# A nanobody against an Actinomadura DUF4352 protein

The surface this nanobody covered on the Actinomadura DUF4352 domain-containing protein was a helical patch bearing a tryptophan, an aspartate and a phenylalanine, bordered by polar and histidine-containing loops. All structures and binding effects here came from computation, not measurement.

Target, possibly one domain of the protein: MTPPGQTSPGSSRPTPSPSLVENNGTLESPLSDFKASVLGVSWATTLTDPQNGTTKPKGRYLLVRLALRNITKHPTHPPAHLSLHTADASEYAPEWDQTFGQTVLVGRGKVNDLNPGARTTLVLVYDIPAGTKPKAVAELKL

Starting nanobody: QVQLQESGGGLVQAGGSLRLSCAASGSISSSDPMGWYRQAPGKQREFVAISIGSNKYYAGSVKGRFTISRDNAKNTVYLQMNSLEPEDTAVYYCNVYKGNTRYWGQGTQVTVSA

Here is the predicted structure of the unmutated complex.
Amino acid sequence: MTPPGQTSPGSSRPTPSPSLVENNGTLESPLSDFKASVLGVSWATTLTDPQNGTTKPKGRYLLVRLALRNITKHPTHPPAHLSLHTADASEYAPEWDQTFGQTVLVGRGKVNDLNPGARTTLVLVYDIPAGTKPKAVAELKL
Amino acid sequence: QVQLQESGGGLVQAGGSLRLSCAASGSISSSDPMGWYRQAPGKQREFVAISIGSNKYYAGSVKGRFTISRDNAKNTVYLQMNSLEPEDTAVYYCNVYKGNTRYWGQGTQVTVSA
């Protein structure tokens, strides 16, 4: 059973990191440490990885593939929590298990330490209703 | 090569609180994902919360009631569970991803009585 993907979409933003609730109220973009671009968007009715086997979504899986390059002078970690925004103004959080599976377990990229100048792919997986029109992941237009 | 030990489970009445701890052996960096899953009788194991560096992610069913935190000097992750409900009854498992490998603890029982 894939609990996060079994309920109707419409959840609010993921819980902000401590840096997103700083005293002055300023929020930094989770992509500010990266040069980021969309490599592709695709749909799937099932996903498979070596640890989770084959999983099915509540609606349909949307896969958003990002290229990320660390543009800072220190190690970073790819932001696997980026919200999907849809045409009806809904927001969806990524499915953690499938995002990790499709990024790390099938060998496309990583979600931990990314050294300065290094590149990775991040495959964000969302479970959203059929017929929903994706518009953006964070500030990146799809 | 990584061993995880959960503690802090027990019996609590609805509305109560518990704090789970999970200590990891071995070398764990702050960017190695650590977190919690749970399994109720007759159900599949489900995601609860994960911590990656300063980023925290929660399942929708626990958001606002549970808080994950981490002490990287002790290789320990915590789950503060407030406003517990009977449907939170489960074995809670600690989890860490190191490299491409996912490690599990033995689990700690949490029972929430009505």

Numbering is sequential along each chain, without an antibody scheme. Initially, binder P33, F47, I50 and I52 surrounded target W96, binder Y37 and R102 engaged target D97, and binder Y97 lay against target F100. Every replacement was made in the nanobody's running best and was carried forward only if the variant improved on it.

## The tryptophan patch and its borders

With D32N (CDR1), I52Y (CDR2) and Y97F (CDR3) installed, the nanobody was predicted to be a roughly equivalent binder. The new Y52 kept target W96, reached H77 and V111, and hydrogen-bonded to the P78 backbone. Binder F97 still met target F100, while N32 lost a faint contact with target N112. The pose shifted and binder R102 lost its hydrogen bond to target Q51, so gains and losses may have cancelled.

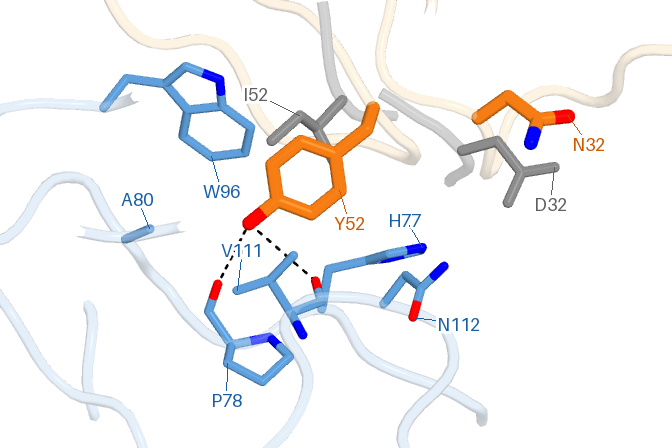
I52Y and D32N near target H77, P78, W96 and N112, with old side chains gray, new ones orange and target residues blue. Dashes in these pictures mark polar contacts in a single prediction; the text counts only contacts that most of the models share.

When Y57P was introduced in CDR2, the computed verdict was impairment. The tyrosine had rested against target A80 and H81, and the variant could not be placed reliably. Proline offers less reach and restricts the backbone, either of which could have mattered.

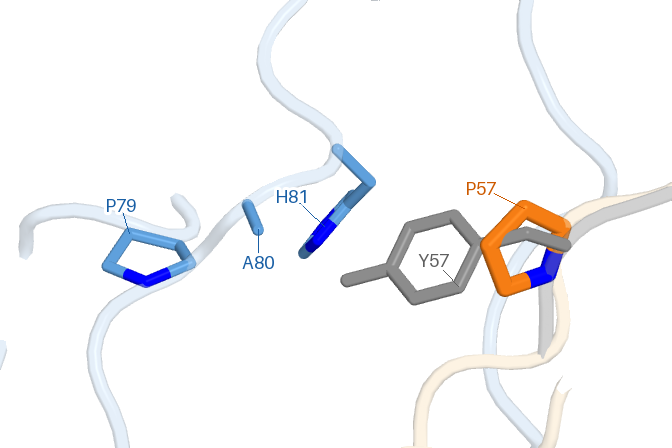
Y57P laid onto the earlier pose, beside target P79, A80 and H81.

For D32L, G53N (CDR2) and N100I (CDR3), predicted binding moved downward. The original residues had only grazed the target: D32 at N112, G53 at H77, and N100 at Q51, V104 and L105. The new binding mode was uncertain, and no single replacement could be blamed.

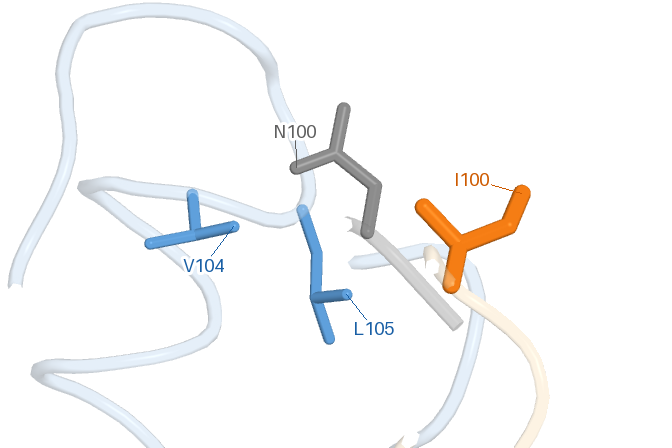
N100I beside target V104 and L105.

With S54Q (CDR2), T101H and R102N (both CDR3), the model gave a far inferior binder. S54 and T101 had been marginal, but R102 had hydrogen-bonded to target Q51 and N52 and formed a salt bridge with D97. Short, neutral asparagine cannot supply that bridge, a plausible cause, although no dependable pose emerged.

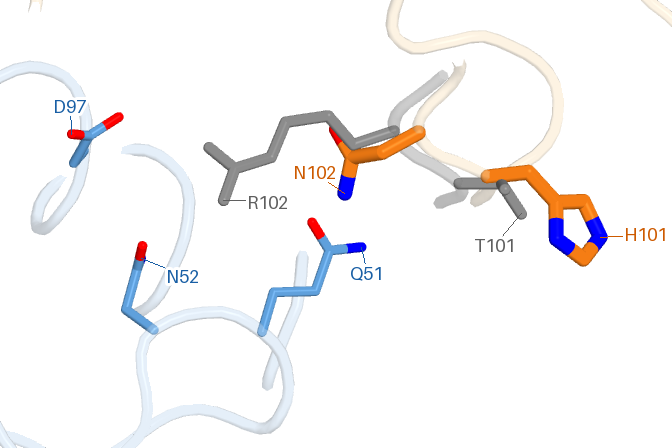
R102N and T101H laid onto the earlier pose, near target Q51, N52 and D97.

## CDR2 and the histidine loop

Introducing S31G (CDR1) with N55S and Y57L (CDR2) brought a predicted improvement and a new running best. G31 gave up serine's hydrogen bond to target D113, but S55 gained one to H81, and L57 traded target A80 for W96 while keeping H81. In the shifted pose, binder Y97 reached target V104 and binder R102 reached target F100. Added nonpolar contact may have helped, though credit belonged to the set.

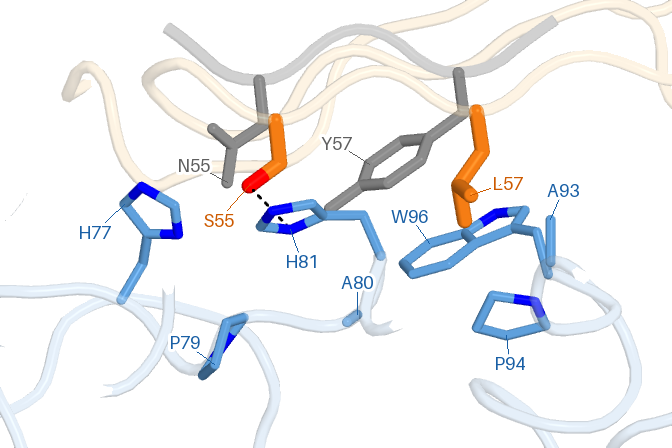
Y57L and N55S near target H77, A80, H81, P94 and W96.

For P33H (CDR1), L57Y and R102K, the expected direction of binding was steeply downward. P33 and L57 had both touched target W96, and R102 had hydrogen-bonded to Q51. Histidine is bulkier and more polar than proline, and lysine has fewer hydrogen-bond donors than arginine, but the unresolved pose left the cause open.

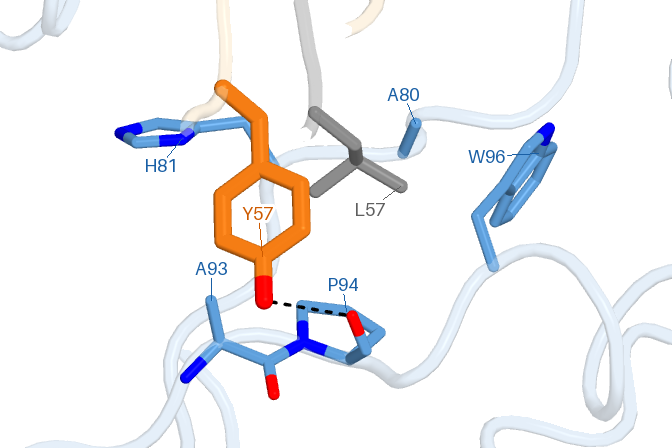
L57Y among target A80, H81, A93, P94 and W96.

With I50T (CDR2), S55V and Y97L installed, the nanobody was modelled as a much poorer binder. I50 had lain against target W96, S55 had bonded to H81, and Y97 had covered F100, V104 and V111. No trustworthy placement was found, perhaps because nonpolar bulk, a hydrogen-bonding hydroxyl and an aromatic ring were lost together.

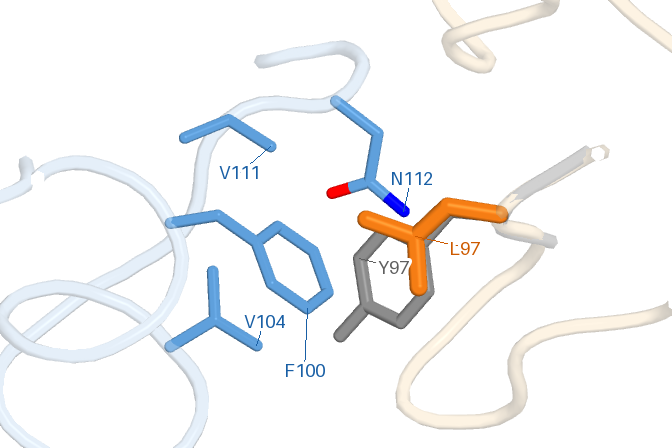
Y97L laid onto the earlier pose, near target F100, V104, V111 and N112.

When I52M, G53L and Y97R were introduced, the predicted verdict was severe impairment. I52 had contacted target W96, and G53 had brushed H77. Arginine at 97 would bring charge to the nonpolar patch around target F100, a likely mismatch, but it was not tested alone and the pose was uncertain.

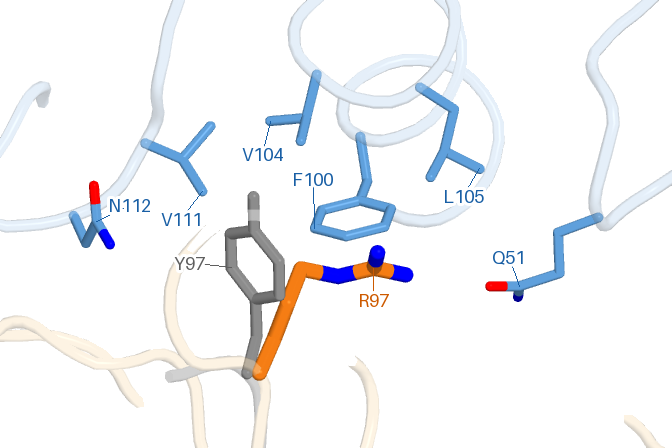
Y97R laid onto the earlier pose, near target Q51, F100, V104 and V111.

For K56S in CDR2, computed binding moved sharply upward, and the variant became the running best. The lysine had only skimmed target H81 and the serine made no lasting contact, so direct contacts did not explain the gain. The pose shifted, suggesting that removing a long, charged side chain let the nanobody seat differently.

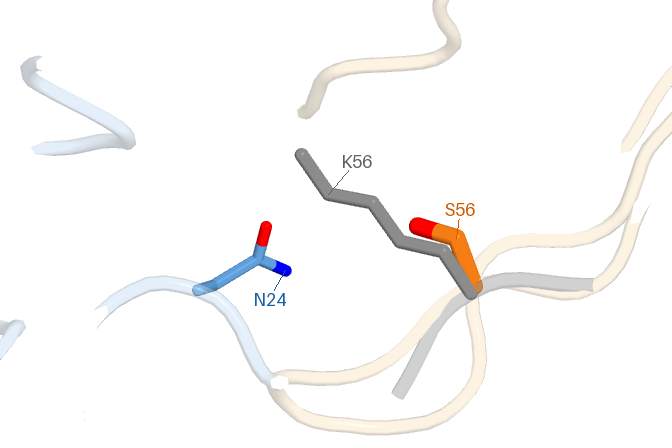
K56S near target N24, with the old binder laid onto the new pose.

## Around target W96

With I50L installed, the prediction was an inferior binder. Both side chains contacted target W96, leaving no visible explanation. Isoleucine's branch near the backbone may suit the local strand or the tryptophan ring better.

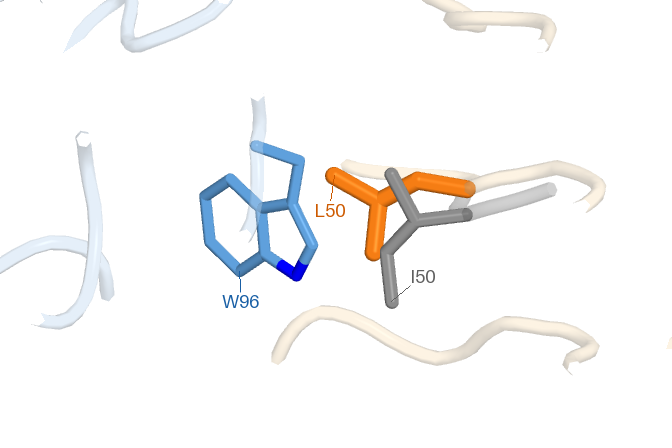
I50L beside target W96.

Introducing P33D, G53Y and G99Y (CDR3) gave a computed verdict of heavy impairment. P33 had sat against target W96, while G53 lay lightly on H77 and G99 on F100, V104 and N112. A charge beside the tryptophan, or large rings replacing glycines, could explain why no credible pose remained.

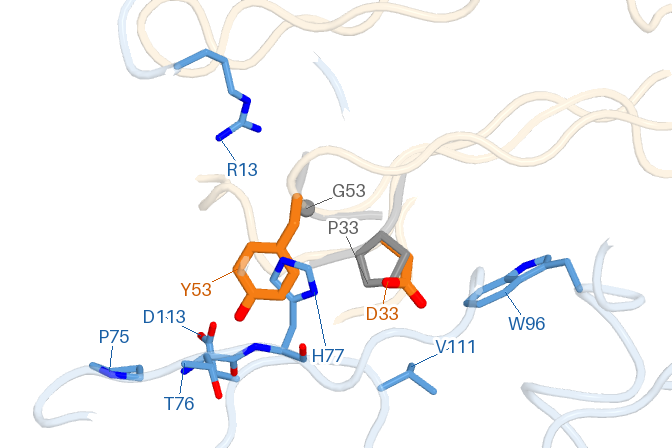
G53Y and P33D laid onto the earlier pose, near target H77, W96, V111 and D113.

For Y97G, predicted binding fell steeply. The tyrosine had hydrogen-bonded to target W96 and pressed against both W96 and F100, whereas glycine held no stable contact. The pose shifted, and binder R102 exchanged its bond to target Q51 for a salt bridge with D97. That evidently could not make up for the missing aromatic side chain.

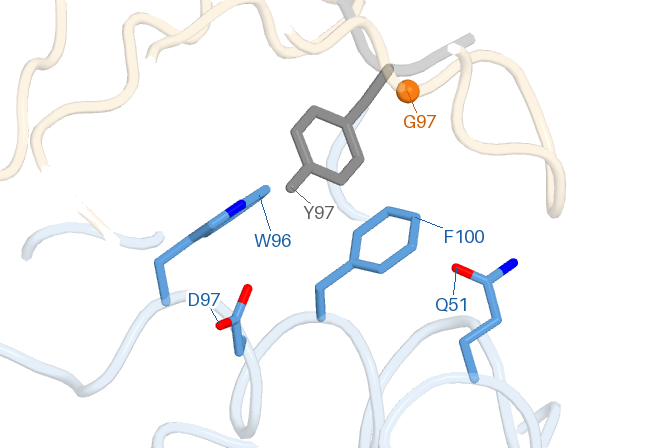
Y97G among target Q51, W96, D97 and F100.

With L57F installed, the nanobody was expected to be a far weaker binder. Leucine had fitted against target H81, P94 and W96. Phenylalanine lost P94 as the pose shifted, although binder R102 gained the salt bridge to target D97. In this arrangement, a branched side chain seemed to fit better than a flat ring.

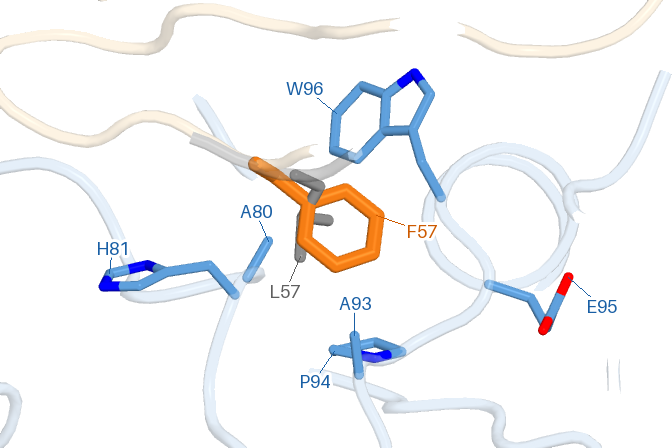
L57F near target H81, P94 and W96.

## The polar rim

When S29Y (CDR1), D32H and R102Y were introduced, the modelled verdict was severe impairment. S29, D32 and R102 had hydrogen-bonded to target D113, N112 and Q51, respectively. Bulky rings may have disrupted these bonds, but the variant could not be positioned with confidence.

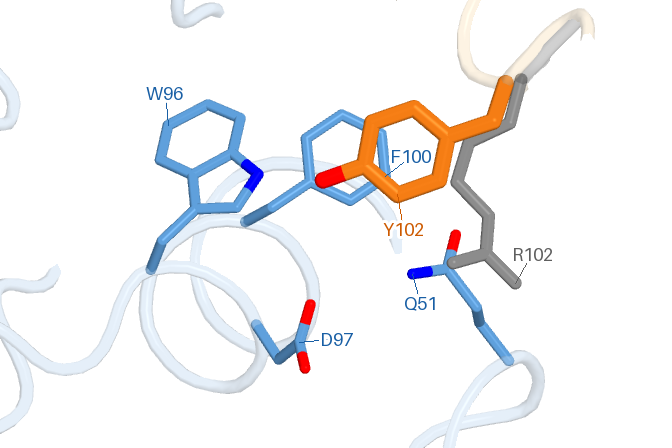
R102Y laid onto the earlier pose, near target Q51, W96, D97 and F100.

For S54L, S55T and N100Y, the predicted direction was downward. Position 54 stayed clear of the target, and T55 still touched target H81 but without the hydrogen bond. Y100 gained firmer contact, with target V104 and R108, as the pose shifted. Extra contact at the rim therefore did not guarantee a better design.

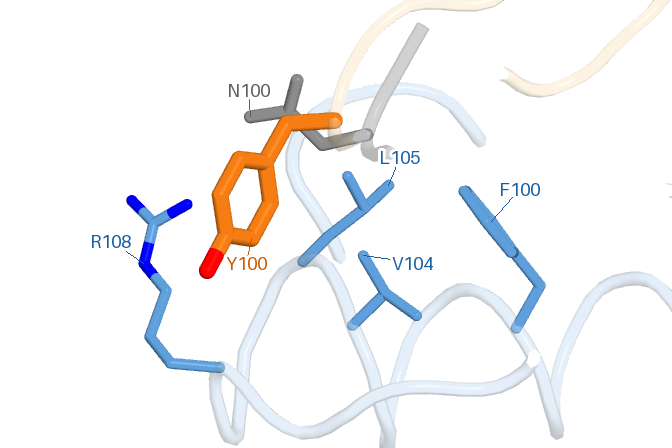
N100Y near target F100, V104, L105 and R108.

With D32A, S55N and N100S installed, the nanobody was predicted to be a superior binder and became the running best. D32 had bonded to target N112 but sat near the like-charged D113. Alanine removed that charge, while binder P33 and the G31 backbone picked up target N112. N55 kept target H81 without a hydrogen bond, and S100 remained peripheral. Relief of repulsion was a plausible reason, though D32A was never isolated.

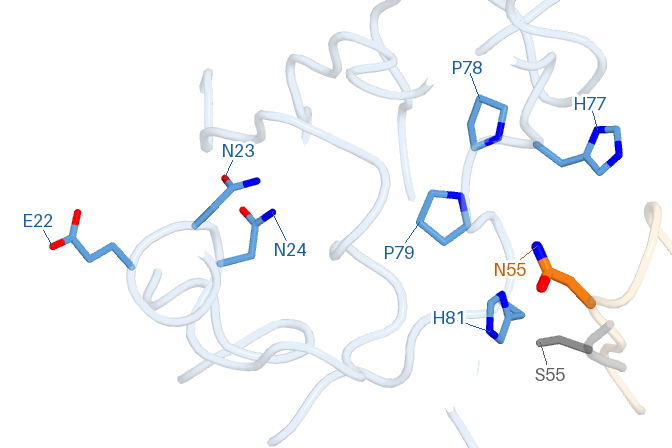
S55N near target N24, H77, P79 and H81.

Introducing R102I brought a large predicted impairment. Arginine had lain along target Q51 and paired with D97. Isoleucine could not make that salt bridge and instead met target H81 in a different pose, suggesting that arginine helped orient the nanobody.

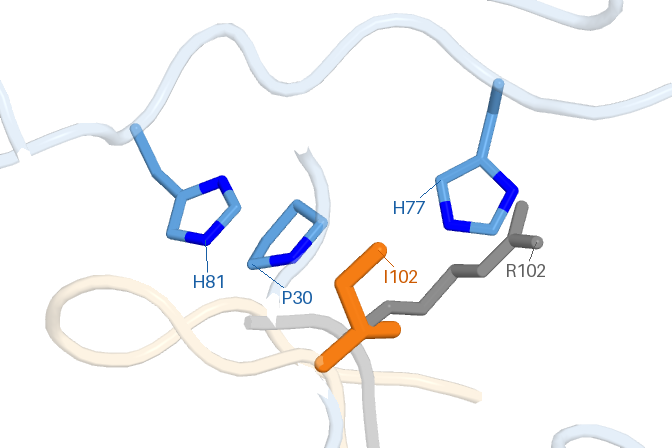
R102I near target P30, H77 and H81, with the old binder laid onto the new pose.

## What this target wants

The best design carried S31G, D32A, K56S, Y57L and N100S, with position 55 back to asparagine. It was predicted to bind far better than the start, through a confidently modelled interface.

Final nanobody: QVQLQESGGGLVQAGGSLRLSCAASGSISSGAPMGWYRQAPGKQREFVAISIGSNSLYAGSVKGRFTISRDNAKNTVYLQMNSLEPEDTAVYYCNVYKGSTRYWGQGTQVTVSA

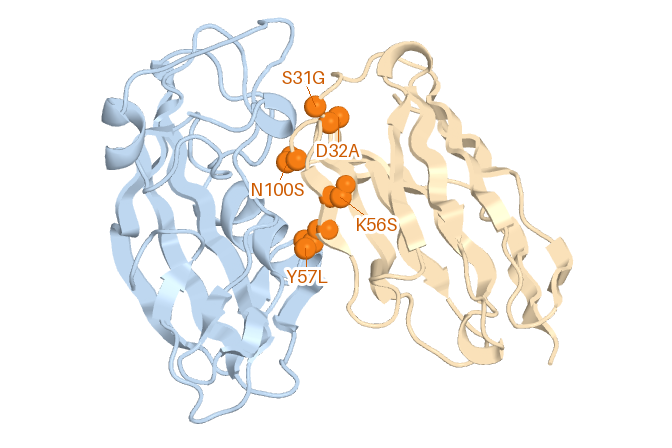
The final complex, with the target pale blue, the binder pale orange and side chains that differ from the start as orange spheres.

The predictions favored a nonpolar enclosure for target W96, built from binder P33, F47, I50, I52 and L57. Shape mattered, with isoleucine preferred to leucine at 50 and leucine to phenylalanine at 57. Binder position 97 called for an aromatic ring against target F100; phenylalanine passed in an early combination, but the retained tyrosine also bonded to W96. Target D97 was served by the hydrogen bond from binder Y37 and the long, positive side chain of R102.

At the rim, the predictions favored small, uncharged residues: S29 and the G31 backbone bonding to target D113 and N112, alanine at 32, and serine at 56 and 100. They argued against lysine at 56, proline at 57, glycine at 97 and loss of arginine at 102. More tentatively, because these changes came in groups, they also discouraged an acid near target D113 and added bulk at binder G53 or G99.